Target, an HPt domain-containing protein from the Acinetobacter calcoaceticus/baumannii complex: MYKDFIINQIESSIKNMEDALSLDSKFNQQRQLNETMHYAKGLVTGLGLANVIDLNEYKMYIEDISDQHSALLEKIASNVLGKV

Starting antibody Fv: VH: QVQLQQSDAELVKPGASVKISCKASGYGINVSFMHWVKQKPEQGLEWIGYINITRGKAKYNEKFKGKATLTADKSSSTAYMQLNSLTSEDSAVYFCKMNTDGYWGQGTTLTVSS VL: DIVMTQSQKFMSTSLGNRVSVTCKASQNINRYVAWFQQKPGQSPKTLIYSASIRFSGVPDRFTGSGSGTDFTLTINNVQSEDLAEYFCQQASDFPLTFGGGTKLEIK

The site was mostly helical and rich in acids, including target D54, E57, E63, D64 and D67, with nonpolar surface at I7, L55, M60 and Y61. Residues are numbered sequentially along each chain, not by an antibody scheme. Nothing here was made or tested; all structures and binding effects are predictions. Each variant was compared with the parent, meaning the best design up to that point.

Heavy-chain K59S + light-chain F94P was expected to weaken binding. The CDR-H2 lysine had only grazed target E63, while the CDR-L3 phenylalanine had rested against target N56 and M60. The variant could not be placed reliably. Losing the aromatic ring was a plausible cost, but the substitutions were not separated.

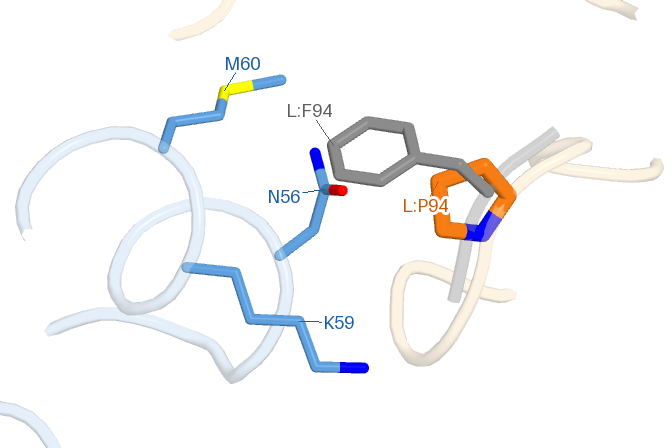
Light-chain F94P near target N56, K59 and M60, with the old side chain gray, the new one orange and target residues blue. The close-ups each come from a single predicted structure, whose polar contacts are dashed; the text counts only contacts that most of the models share.

The binder bearing heavy-chain S32Y was predicted to stick far worse than the parent. This CDR-H1 serine had hydrogen-bonded to target E11 and Y61. No dependable pose emerged, but tyrosine was probably too large to put its hydroxyl where serine's had been.

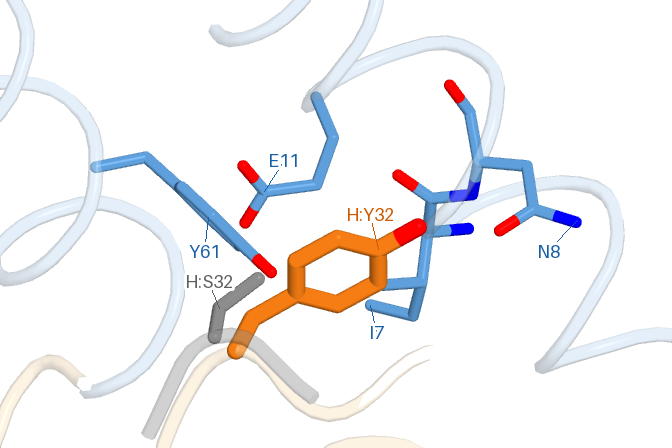
Heavy-chain S32Y, overlaid on the parent's pose, with target I7, N8, E11 and Y61.

The heavy-chain R55S + light-chain S92W variant was judged a far worse binder in the prediction. The CDR-H2 arginine had formed a salt bridge with target D64 and a hydrogen bond with Q68, and the CDR-L3 serine had made a backbone hydrogen bond with target K59. The new pose was uncertain, and either the lost charge or the added bulk could have been responsible.

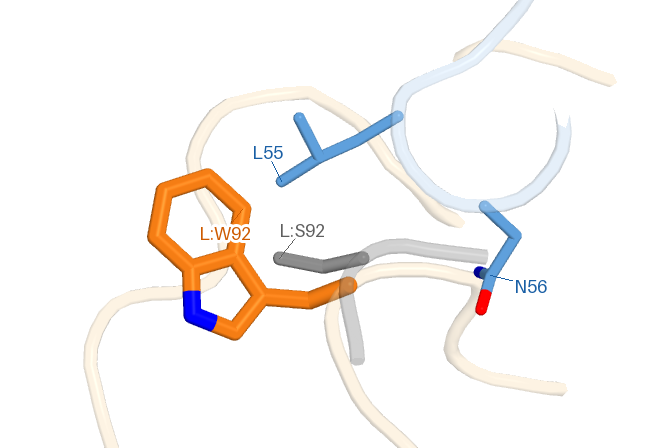
Light-chain S92W beside target L55 and N56.

Light-chain A91Q was predicted to reduce affinity sharply. The CDR-L3 alanine had sat against target D54, its backbone hydrogen-bonded to that of target N56. The variant had no trustworthy pose, but such a close main-chain approach likely left no room for glutamine.

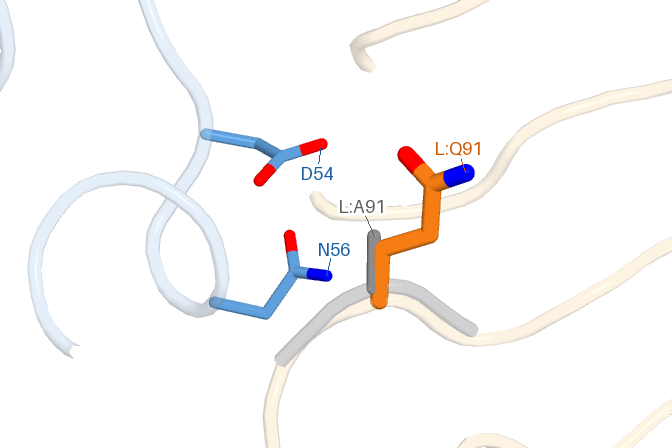
Light-chain A91Q, overlaid on the parent's pose, with target D54 and N56.

Light-chain Y32V was expected to weaken binding. In CDR-L1, tyrosine had covered target D54 and L55, whereas valine reached only L55. Light-chain R31 also lost contact with target N51, and light-chain A91 with D54. The broad ring seemed to hold this edge together, and a new contact between heavy-chain N30 and target I7 did not compensate.

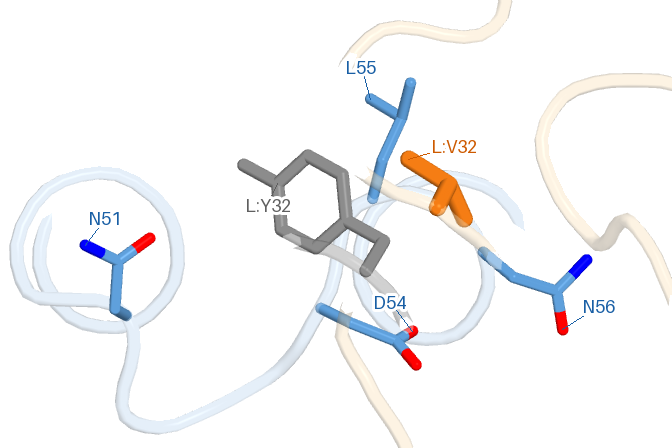
Light-chain Y32V with target N51, D54, L55 and N56.

With heavy-chain H35N, the binder was modelled as holding the target less well than the parent. The CDR-H1 histidine had lain against target M60. Asparagine probably offered the methionine less surface, although the variant's pose was too uncertain to confirm this.

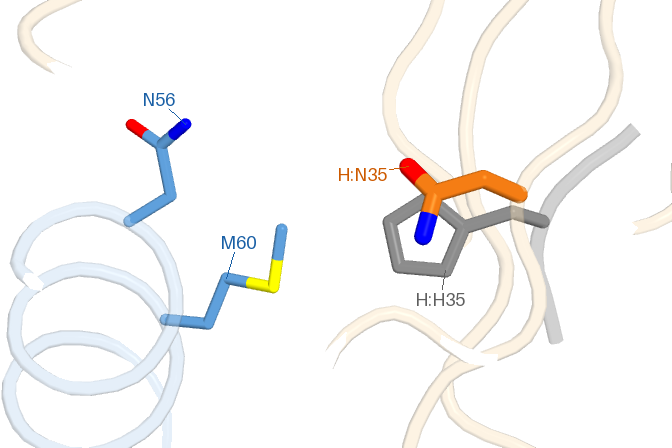
Heavy-chain H35N near target N56 and M60.

The heavy-chain N99Y variant's computed binding was judged better. Asparagine in CDR-H3 had only brushed target I7 and E57. Tyrosine leaned against target K3 and I7 and hydrogen-bonded to D4, apparently filling underused space with a ring that suited the nonpolar surface and a hydroxyl that suited the acid. This variant became the parent.

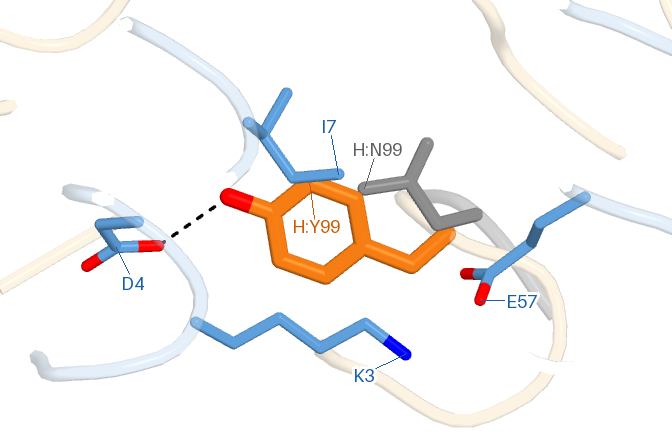
Heavy-chain N99Y with target K3, D4, I7 and E57.

Light-chain F94S was predicted to lower affinity greatly. Where phenylalanine had covered target N56 and M60, serine made no lasting contact. CDR-H2 also rearranged its contacts, gaining some salt bridges but losing another, along with heavy-chain R55's hold on target Q68. Made alone, this substitution pointed to the ring as an important nonpolar partner for the methionine.

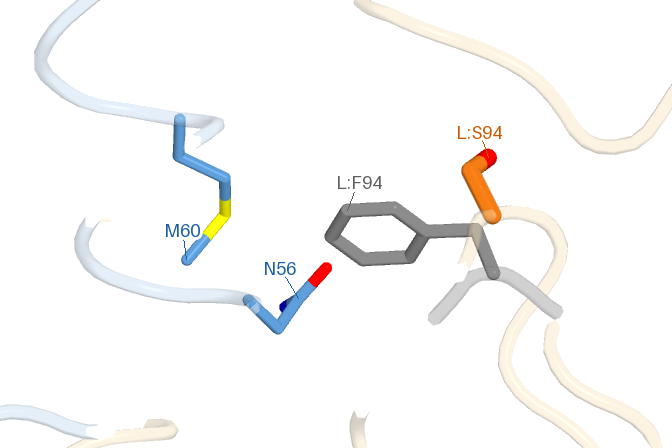
Light-chain F94S beside target N56 and M60.

Heavy-chain Y50F was expected to weaken binding. Both rings at this CDR-H2 position touched target M60, and light-chain Y32 even gained a hydrogen bond to target N51. The contacts did not explain why removing the hydroxyl hurt.

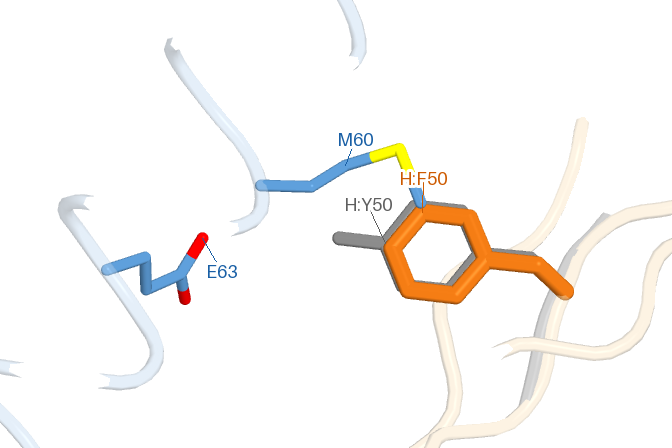
Heavy-chain Y50F with target M60 and E63.

The binder carrying light-chain L96Y was predicted to stick about as well as the parent. Leucine and tyrosine both met target N56 from CDR-L3, so the larger residue seemed to do the same job. Contacts added elsewhere, including heavy-chain F33 with target D64, brought no clear benefit, and leucine stayed.

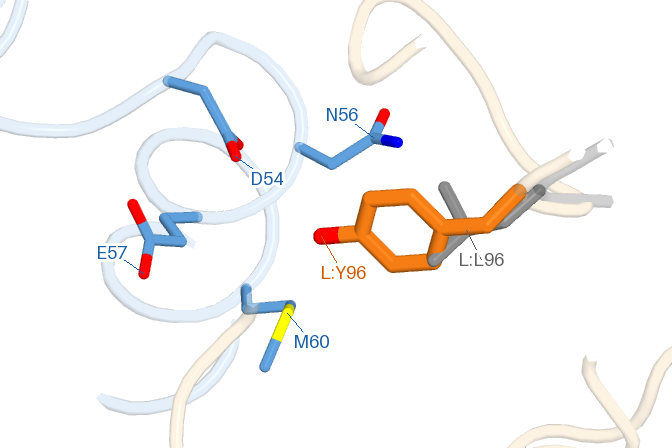
Light-chain L96Y with target D54, N56, E57 and M60.

For the light-chain S50L + S92P variant, modelled binding was judged far worse, and the pose was unreliable. Leucine in CDR-L2 could not reproduce serine's hydrogen bond to target D54. Proline, being rigid, may have distorted the CDR-L3 backbone that had bonded to target K59. Both substitutions tried at light-chain S92 came with another, so neither could be blamed alone.

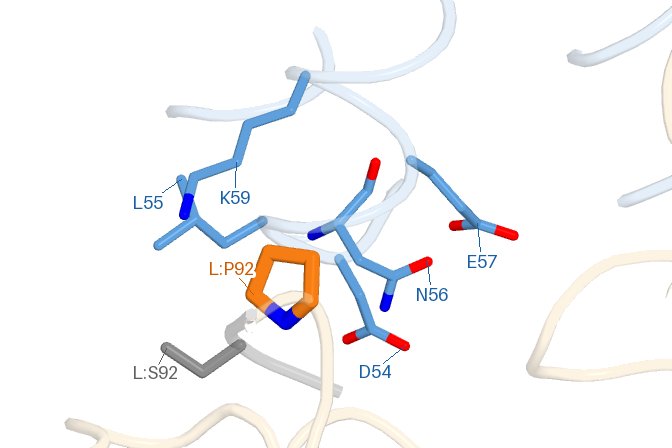
Light-chain S92P, overlaid on the parent's pose, with target D54, L55, N56, E57 and K59.

Heavy-chain K57S was predicted to roughly preserve affinity. The CDR-H2 lysine's salt bridges to target E63 and D67 disappeared, and serine found no consistent partner. Those bridges may have been worth little, as is common for solvent-exposed pairs, or been offset by new contacts such as heavy-chain R55 pairing with target E11. The lysine was kept.

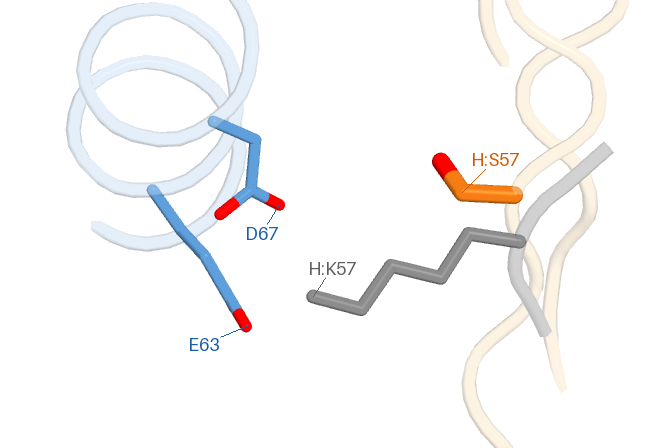
Heavy-chain K57S near target E63 and D67.

Heavy-chain D101L was expected to leave binding about as it was. In the starting model, this CDR-H3 aspartate had paired with target K3 but sat near the like charges of D54 and E57. Leucine instead contacted target D4 and I7. Meanwhile heavy-chain Y99 moved from I7 toward target D54 and E57, and heavy-chain H35 lost target M60. Gains and losses seemed to cancel, and the parent was unchanged.

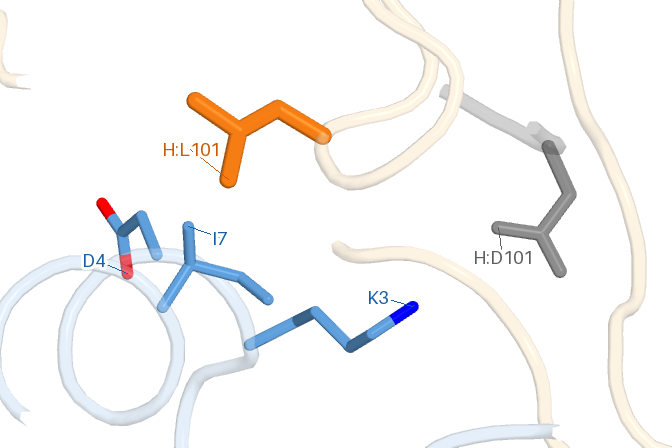
Heavy-chain D101L, with the parent overlaid on the new pose, near target K3, D4 and I7.

The binder bearing heavy-chain T100S + light-chain A91G was predicted to stick better than the parent. The CDR-H3 threonine had only skimmed target N56, E57 and M60 in the parent, whereas serine touched I7 and hydrogen-bonded to E57. Glycine gave up alanine's contact with target D54 but made backbone hydrogen bonds to both L55 and N56. Trimming both side chains may have let the loops settle closer, though the credit could not be divided. Both were carried forward.

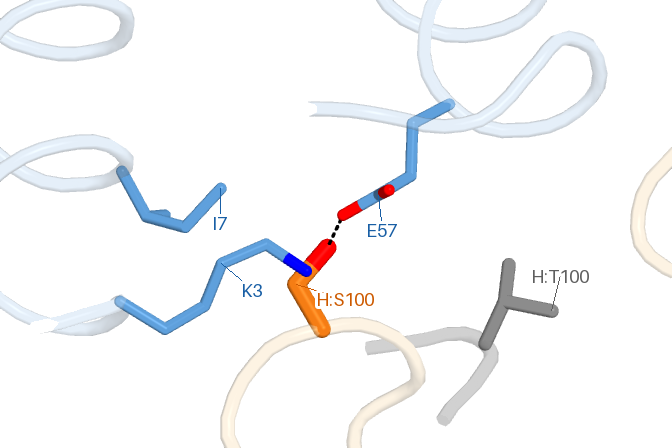
Heavy-chain T100S, with the parent overlaid on the new pose, near target K3, I7 and E57.

Heavy-chain D101L, made on this new parent, was predicted to enhance affinity. Here the aspartate had only marginal contact with target D4 and I7. Leucine nestled against K3, D4 and I7, and heavy-chain S100 gained a backbone hydrogen bond to target K3. Replacing an acid beside an acid and an isoleucine made chemical sense, and the substitution was kept. Its earlier neutral result suggested that the benefit depended on one or both of the intervening substitutions.

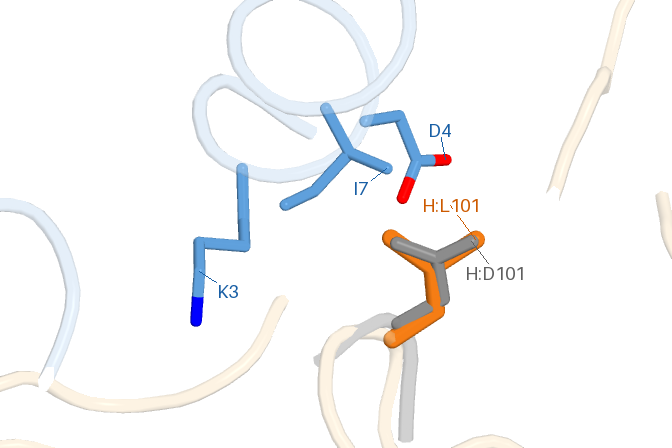
Heavy-chain D101L with target K3, D4 and I7.

The best design overall combined heavy-chain N99Y+T100S+D101L with light-chain A91G, and was predicted to bind far better than the start: VH: QVQLQQSDAELVKPGASVKISCKASGYGINVSFMHWVKQKPEQGLEWIGYINITRGKAKYNEKFKGKATLTADKSSSTAYMQLNSLTSEDSAVYFCKMYSLGYWGQGTTLTVSS VL: DIVMTQSQKFMSTSLGNRVSVTCKASQNINRYVAWFQQKPGQSPKTLIYSASIRFSGVPDRFTGSGSGTDFTLTINNVQSEDLAEYFCQQGSDFPLTFGGGTKLEIK

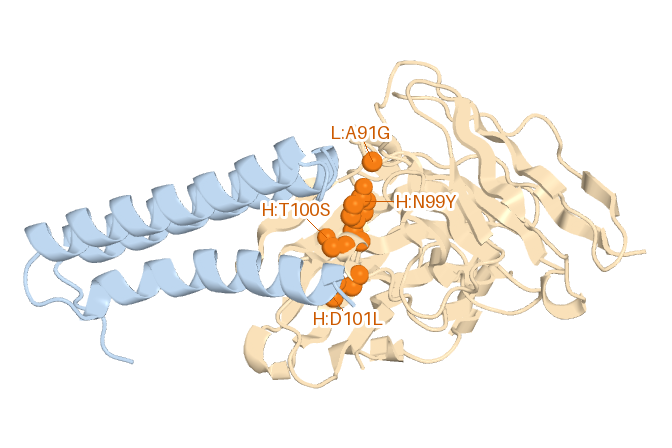
The final complex, with the target pale blue, the binder pale orange and side chains that differ from the start as orange spheres.

Taken together, the predictions favored aromatic cover for target M60. Light-chain F94 had the clearest support, and heavy-chain H35 and Y50 were also best left alone. In the confidently modelled final complex, heavy-chain F33 and Y99 touched that methionine too. Y99 had left its first contacts to hydrogen-bond with target D54 and N56, while heavy-chain S100 bonded to E57 and a nonpolar leucine at heavy-chain 101 covered K3, D4 and I7.

Along target D54, L55 and N56, the predictions favored a broad ring at light-chain 32 and a very small residue at light-chain 91, compatible with backbone pairing. Target E11 suited a small hydrogen-bonding side chain at heavy-chain 32. Positive charge complemented the acidic helix, but heavy-chain K57 appeared dispensable, and the value of heavy-chain R55 was never isolated. The changes to avoid were bulk at heavy-chain 32 or light-chain 91, loss of the rings around target M60 and L55, and, less certainly, tryptophan or proline at light-chain 92.